The target of this design run is the tRNA threonylcarbamoyladenosine biosynthesis protein TsaE from Verrucomicrobiae, a member of a family that takes part in a universal modification of tRNA. The sequence used may be a single domain of it.

Target sequence: MNGSFHAATEAEMIAVGRAFAARLKGGDVVALDGDLGAGKTHFCKGLAAGLGSDDEVTSPTFALVQEYRGGKWPVFHFDWYRLEDAGELLGIGWDDYLDEGGIILVEWSEKFPALLPPSTYVLAFRIQPDGVRHISLSRR

The binder is a minibinder of 63 residues.

Starting design sequence: SQAIIEAFLQFRPLRRMMKRGEALSPEEEALAERASRFLAEEDGRLLFLYEDFLRWRRWMARR

Structure prediction before any mutation:
Amino acid sequence: MNGSFHAATEAEMIAVGRAFAARLKGGDVVALDGDLGAGKTHFCKGLAAGLGSDDEVTSPTFALVQEYRGGKWPVFHFDWYRLEDAGELLGIGWDDYLDEGGIILVEWSEKFPALLPPSTYVLAFRIQPDGVRHISLSRR
Amino acid sequence: SQAIIEAFLQFRPLRRMMKRGEALSPEEEALAERASRFLAEEDGRLLFLYEDFLRWRRWMARR
Repeated sequence: MNGSFHAATEAEMIAVGRAFAARLKGGDVVALDGDLGAGKTHFCKGLAAGLGSDDEVTSPTFALVQEYRGGKWPVFHFDWYRLEDAGELLGIGWDDYLDEGGIILVEWSEKFPALLPPSTYVLAFRIQPDGVRHISLSRR
Repeated sequence: SQAIIEAFLQFRPLRRMMKRGEALSPEEEALAERASRFLAEEDGRLLFLYEDFLRWRRWMARR
């Protein structure tokens, strides 16, 4: 399934994330690619809230992975930017996260594309010249 | 690093079967041993994958 969405404000990006959550099922993986500052964290905030979590959503750059619980499924939010190699990702339990049955969000997924499941949703975030954010959706 | 990814992708479906307590065919068991041993030898952070295989094999041998 392909598609596109737009968001002119942070509140609209949160709303896009909330709406996107409705199409997810336990075990789904979502790759969040694209421009720095294009709204990925606000999208994730909306998505987690859409699944029913009240946990604070922040960038996982330093933690490598953050968990948002309390919703319909646990959400495991990864940022692969700081990983040195695939062994590090596997060593922190990537396989076990895949088997947990939660929702997995991956920023910087292009670092290890072969480790993404074949049915991964791919969201590419872009800042348009007028400042509006465009999100394109595809599936692997 | 590409070899690590390839070995992991071979091992992952077998590890899922092992976690469910399922038997593997002789060919599947041989692949699980080779892939998990390779991962552990290439990267000590992945020793737990080989240990999971060895634990599963001991469990199956007692059934």

Every structure and every outcome described here is computed by a model that judges the interface; nothing has been measured.

In the predicted complex, the starting design sits on a target surface made of two neighbouring helical stretches, A86 to G91 and W94 to D99, together with the loop residue D85 and the pair A114 and L115. The surface has a small greasy patch, chiefly L90, L98 and L115, beside a strongly acidic rim of D95, D96 and D99. The binder's first helix covers most of it. Its I5 rests against target A86 and L115, and its F8 against L90, D95 and L115. Further along, R12, R15, R16 and K19 form salt bridges with the acidic rim. A binder loop adds R45, which is paired with target D85 and lies against E88, and L46, which touches L90. The same loop places binder D43 near target D85, where two negative charges face each other.

Trial 1 makes the substitution Q2E near the start of the binder's first helix. In simulations of the complex, the Q2E variant is predicted to bind about as favorably as the running best, here the starting design, which is retained. Neither Q2 nor E2 has a steady contact with the target, so the added negative charge probably has little to act on. Elsewhere, binder F48 gains a contact with target G91, without visible benefit.

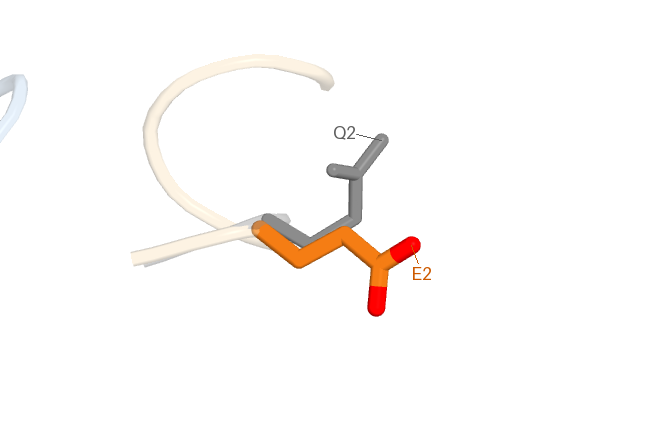
Q2E in close-up, with the old side chain in gray and the new one in orange; no target residue, which would be blue, lies close enough to be drawn. In every panel, a dashed line is a polar contact in that particular model; only those that persist from model to model count as bonds in the text.

Trial 2 turns to the middle of the first helix with R12A. Judged against the running best, the R12A variant's predicted hold on the target is neither firmer nor looser, and the starting design stays in place. R12 bridges target D95 and D99 and lies along L98, whereas A12 keeps only a marginal contact with D95. Binder R16 moves its salt bridge from D99 to D95, which may compensate in part for the lost charge.

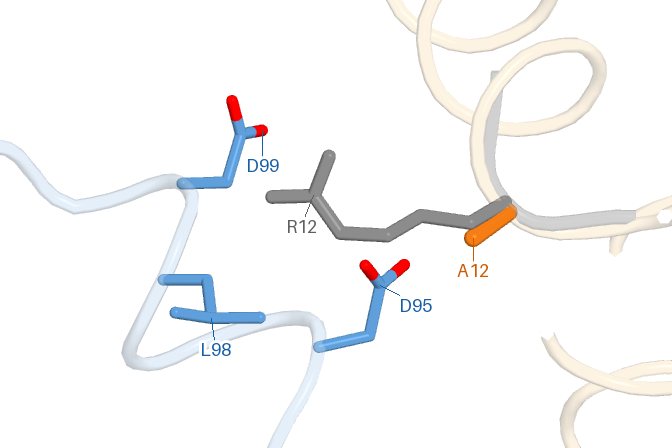
R12A in close-up, with target residues D95, L98 and D99.

Trial 3 reverses a charge in the binder's loop with R45E. The change is predicted to hurt binding badly, and the starting design is kept. R45 pairs with target D85 and lies against E88; with E45, the model finds no placement of the binder that it trusts. The likely reason is repulsion, since a glutamate here would face two acidic target residues.

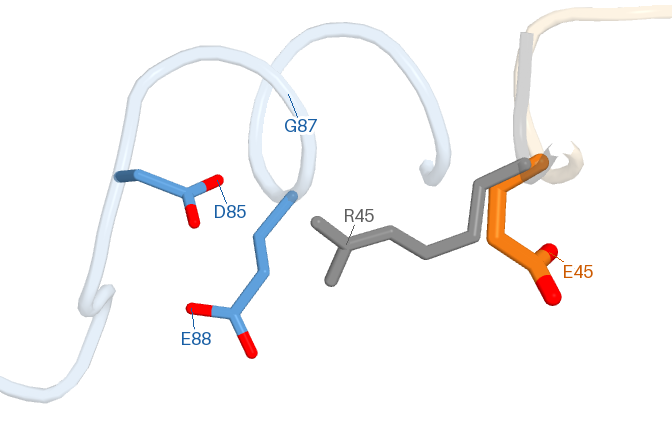
R45E in close-up, with target residues D85, G87 and E88.

Trial 4 makes the substitution F8Y on the first helix. If F8Y is made, the binder is expected to bind the target better, and this variant becomes the running best. Y8 keeps the contacts of F8 with target L90, D95 and L115 and adds a hydrogen bond to D95. Tyrosine retains the aromatic ring and brings a polar hydroxyl, which plausibly suits a spot where greasy and acidic residues meet. The gain comes even though R12 and R16 lose some of their packing against D95 and D99.

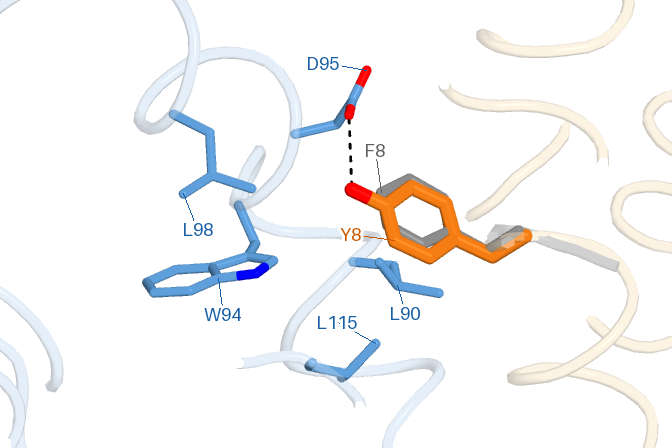
F8Y in close-up, with target residues L90, W94, D95, L98 and L115.

Trial 5, made like those that follow on the Y8 background, tests E29V in the binder's second helix. Predicted binding deteriorates versus the running best, so E29 is retained. Neither side chain has a steady contact with the target, and the contacts therefore do not explain the loss. An effect on the binder itself is possible, but nothing here shows it.

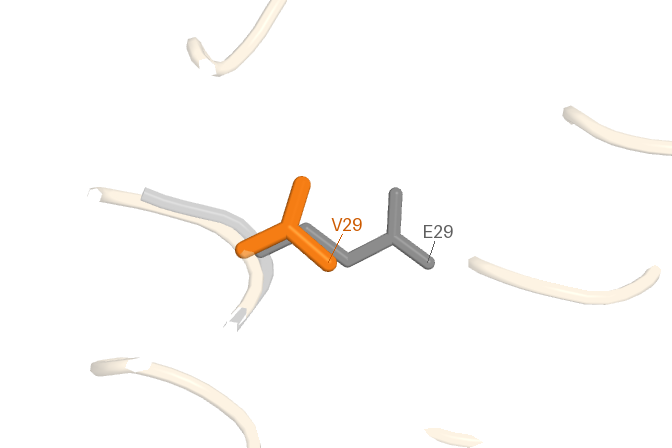
E29V in close-up, with no target residue near enough to be drawn.

Trial 6 places a charge on the binder's third helix with L47R. In simulations of the complex, the L47R variant is predicted to bind about as favorably as the running best, and it is not carried forward. Position 47 has no steady target contact before or after the change. The neighbouring L46 gains a contact with target G87, which evidently adds little by itself.

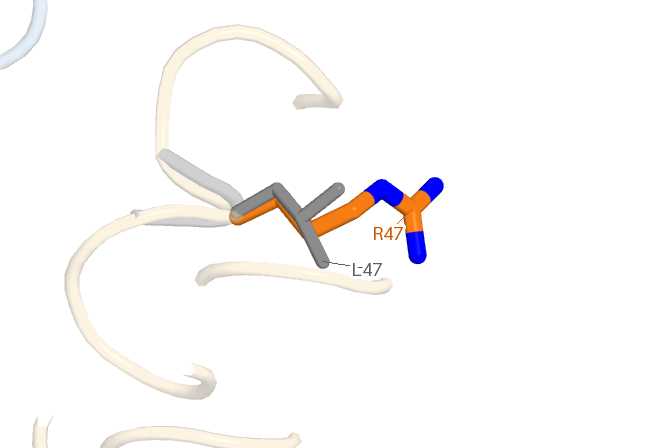
L47R in close-up, with no target residue near enough to be drawn.

Trial 7 returns to the first helix with Q10E. Judged against the running best, the Q10E variant's predicted hold is neither firmer nor looser, and Q10 stays. Position 10 has no steady contact with the target in either form, which probably explains why a new negative charge is tolerated there.

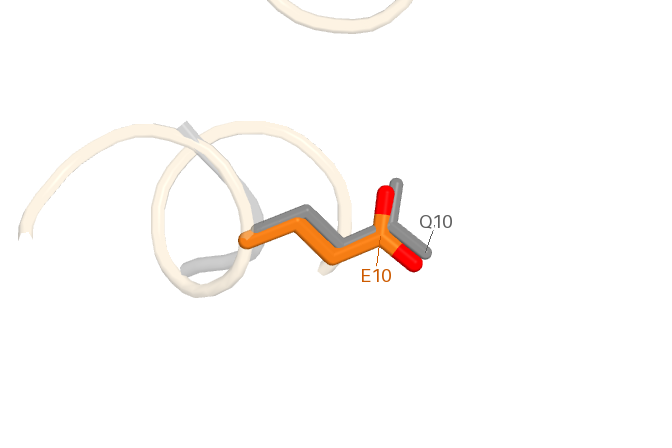
Q10E in close-up, with no target residue near enough to be drawn.

Trial 8 exchanges one basic residue for another on the third helix, R57K. The change is predicted to be neutral for binding, and the running best is unchanged. Neither side chain has a steady contact with the target, and the positive charge is preserved, so little difference would be expected. Binder L46 again gains a contact with target G87.

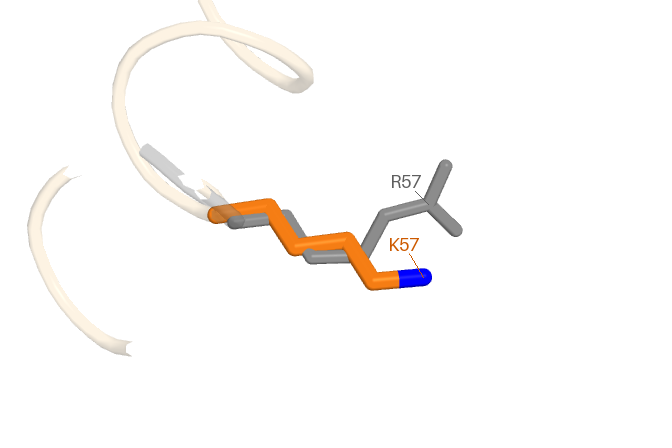
R57K in close-up, with no target residue near enough to be drawn.

Trial 9 revisits position 12, this time with R12H. If R12H is made, the binder is expected to bind the target worse, and R12 is retained. The arginine's salt bridges with target D95 and D99 and its contact with L98 give way to a single hydrogen bond from H12 to D95. Histidine is shorter and only partly charged at neutral pH, a plausible handicap beside two aspartates. Yet R12A, which gives up even more, is predicted to be neutral on the F8 background, so lost contacts alone do not settle the matter.

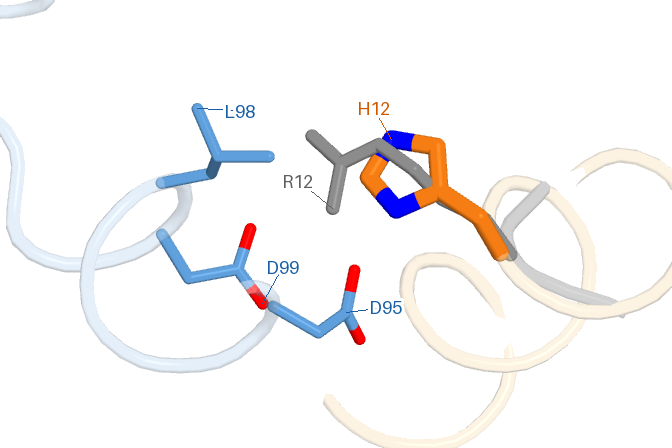
R12H in close-up, with target residues D95, L98 and D99.

Trial 10 reverses the charge at the far end of the first helix's contact surface with K19E. Predicted binding deteriorates severely versus the running best, which remains in place. K19 forms salt bridges with target D96 and D99; with E19, no trustworthy placement of the binder emerges. A negative side chain facing two aspartates would be expected to repel them.

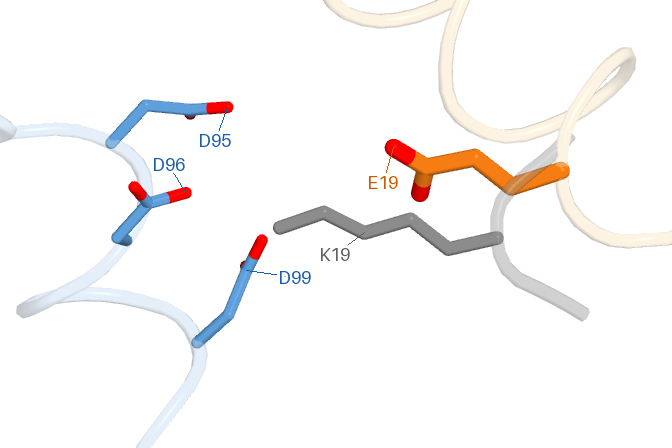
K19E in close-up, with target residues D95, D96 and D99.

Trial 11 enlarges a hydrophobic side chain on the third helix with L49F. In simulations of the complex, the L49F variant is predicted to bind more favorably than the running best, and it takes that place, joining F8Y. L49 has no steady contact with the target, while F49 lies against D95. The larger aromatic side chain probably reaches a surface that leucine leaves uncovered.

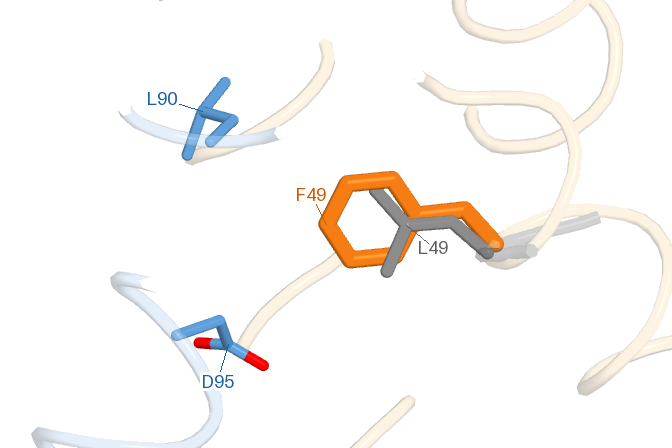
L49F in close-up, with target residues L90 and D95.

Trial 12 removes the charge at position 19 with K19A, now on the background carrying Y8 and F49. Judged against the running best, the K19A variant's predicted hold on the target is far looser, and K19 is kept. The salt bridges with target D96 and D99 disappear, and the binder again has no placement the model trusts. Since A19 brings no repulsive charge, the loss of the lysine's own attraction seems to be costly in itself.

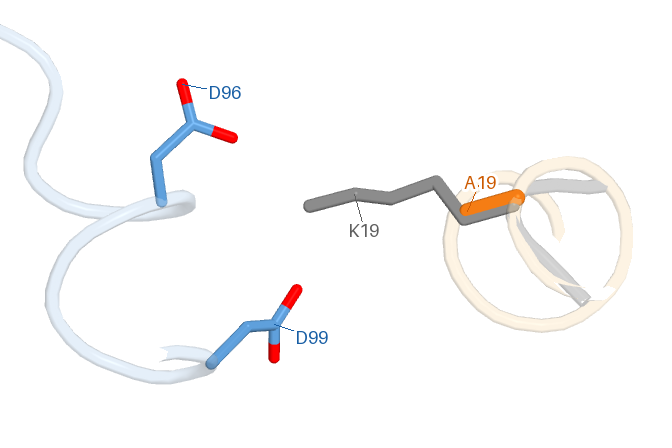
K19A in close-up, with the variant laid onto the earlier design's pose and target residues D96 and D99 shown.

Trial 13 introduces a charge into the second helix with L31E. The change is predicted to be neutral for binding, and the running best stands. Neither L31 nor E31 has a steady contact with the target, which fits the absence of any clear effect.

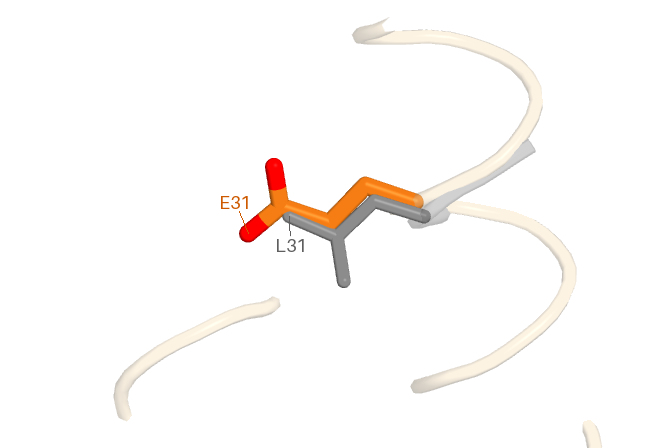
L31E in close-up, with no target residue near enough to be drawn.

Trial 14 repeats L47R, this time with F49 present. If L47R is made on this background, the binder is expected to bind the target better, and the variant becomes the running best, carrying Y8, R47 and F49. As before, neither L47 nor R47 has a steady target contact, so the contacts do not explain the gain. The same substitution is neutral without F49, which suggests that its effect depends on the background.

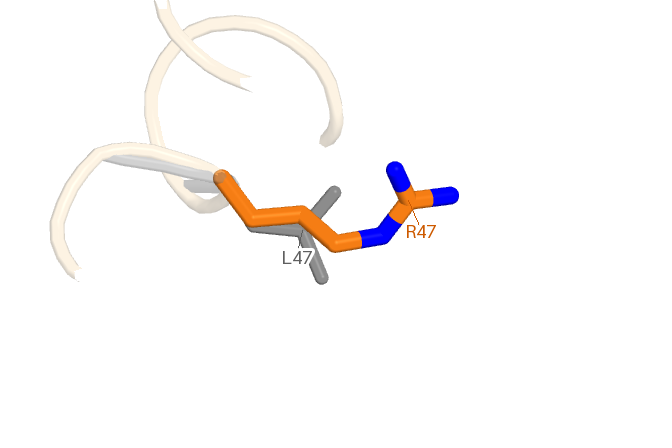
L47R in close-up on the F49 background, with no target residue near enough to be drawn.

Trial 15 neutralizes the loop arginine with R45Q. Predicted binding deteriorates versus the running best, and R45 is retained. The salt bridge with target D85 is lost, and Q45 makes only fleeting contact with G87, E88 and G91. Glutamine is polar but uncharged, so it cannot replace the arginine's ionic attraction. The loss is smaller than that predicted for R45E, as expected if removing a favorable charge costs less than reversing it.

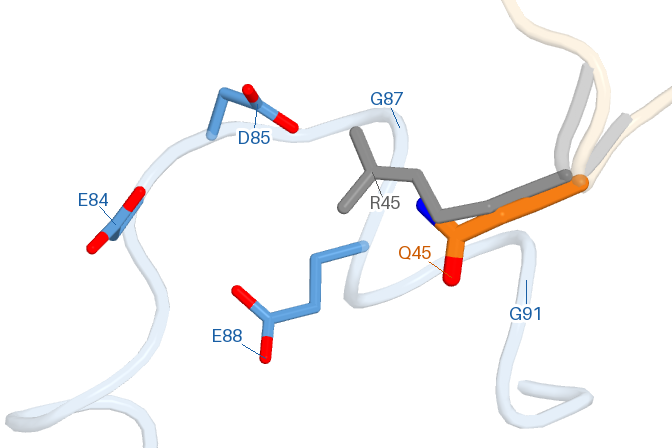
R45Q in close-up, with target residues E84, D85, G87, E88 and G91.

Trial 16 replaces the aromatic residue at position 8 with Y8M. In simulations of the complex, the Y8M variant is predicted to bind far less favorably than the running best, so Y8 stays. The binder shifts to a different pose, in which M8 touches target L64 and I92 instead of L90, D95 and L115. Methionine is hydrophobic but has neither an aromatic ring nor a hydroxyl, and may therefore anchor the original pose poorly.

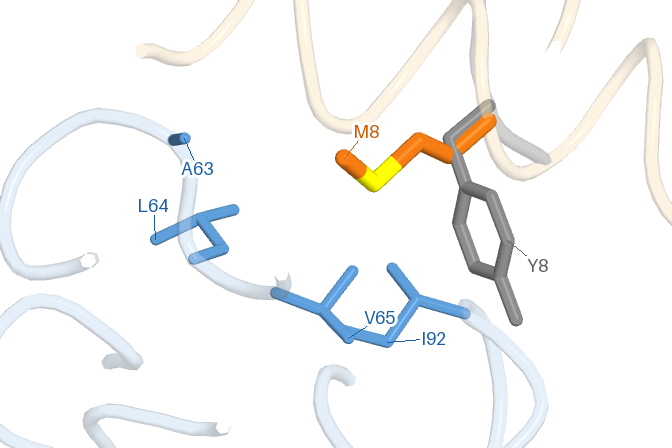
Y8M in close-up, with the old binder laid onto the new pose and target residues A63, L64, V65 and I92 shown.

Trial 17 enlarges the loop's hydrophobic contact with L46W. Judged against the running best, the L46W variant's predicted hold on the target is far looser, and L46 is kept. L46 rests against target G87 and L90; with W46, the model has no reliable placement for the binder. Tryptophan is much bulkier, and the space that accepts leucine may be too small for it.

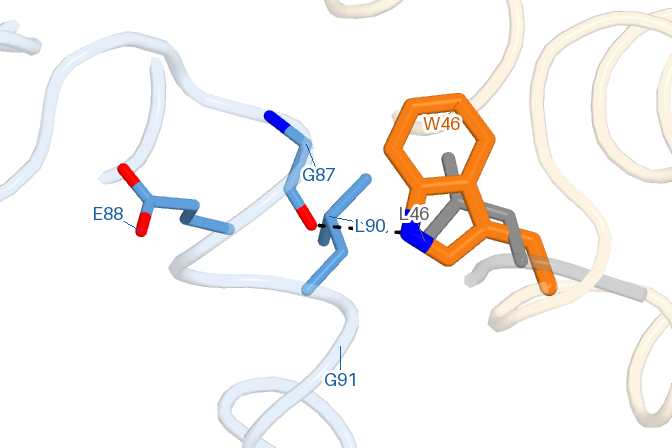
L46W in close-up, with target residues G87, E88, L90 and G91.

Trial 18 reverses another charge on the first helix with R16E. The change is predicted to hurt binding badly, and the running best is retained. R16 lies against target D99 and forms a salt bridge with it, whereas E16 sets a second negative charge close to the same aspartate. Repulsion in place of attraction is the likely cause.

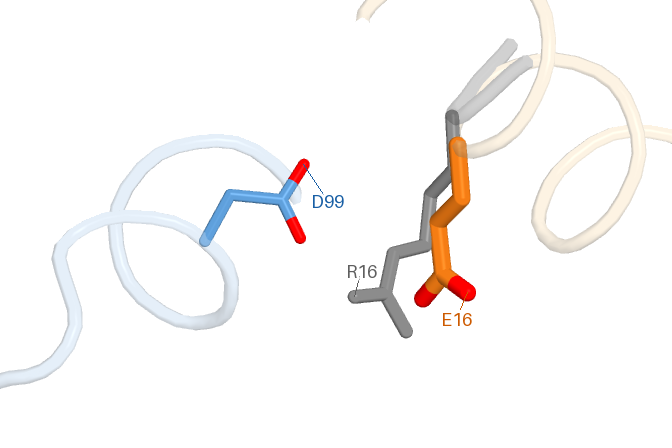
R16E in close-up, with target residue D99.

The overall best is therefore the variant from trial 14, which differs from the starting design by F8Y, L47R and L49F. It is predicted to bind far better than the start, and its modelled interface is confident.

Final design sequence: SQAIIEAYLQFRPLRRMMKRGEALSPEEEALAERASRFLAEEDGRLRFFYEDFLRWRRWMARR

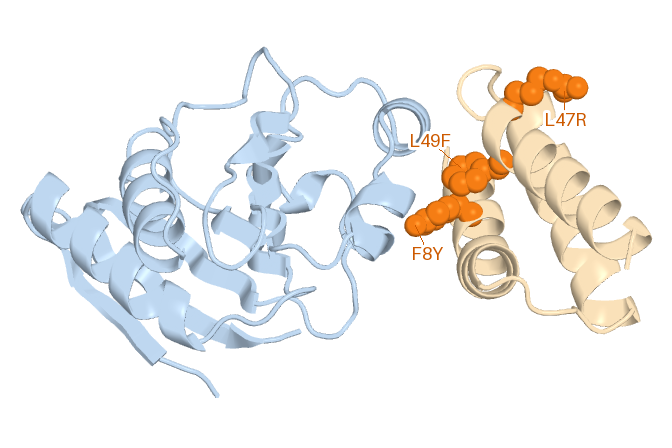
The whole final complex, with the target in pale blue, the binder in pale orange and the side chains that differ from the start as orange spheres.

Taken together, the predictions favor a binder that answers this target's acidic surface with well-placed positive charge. K19, facing target D96 and D99, appears the least replaceable, since both its removal and its reversal are predicted to be severely damaging. R45, facing D85 and E88, should also remain basic: a neutral glutamine is worse and a glutamate far worse. R16 should not become acidic beside D99, although no neutral residue is tried there. R12 is less clear, because alanine is neutral on one background and histidine worse on another. R15 also bridges D95 and D96, but it is never varied.

Between these charges, the predictions favor particular hydrophobic shapes. Position 8 wants an aromatic ring against L90 and L115, preferably with tyrosine's hydroxyl near D95, and methionine is a poor substitute. Position 46 suits leucine against G87 and L90, while tryptophan is best avoided. Phenylalanine at position 49 adds a useful contact with D95.

Away from the contacts, several substitutions are neutral, but the loss with E29V shows that such positions are not automatically free. The benefit of R47 appears only alongside F49 and has no explanation in the contacts, so it is better treated as specific to this background than as a general rule.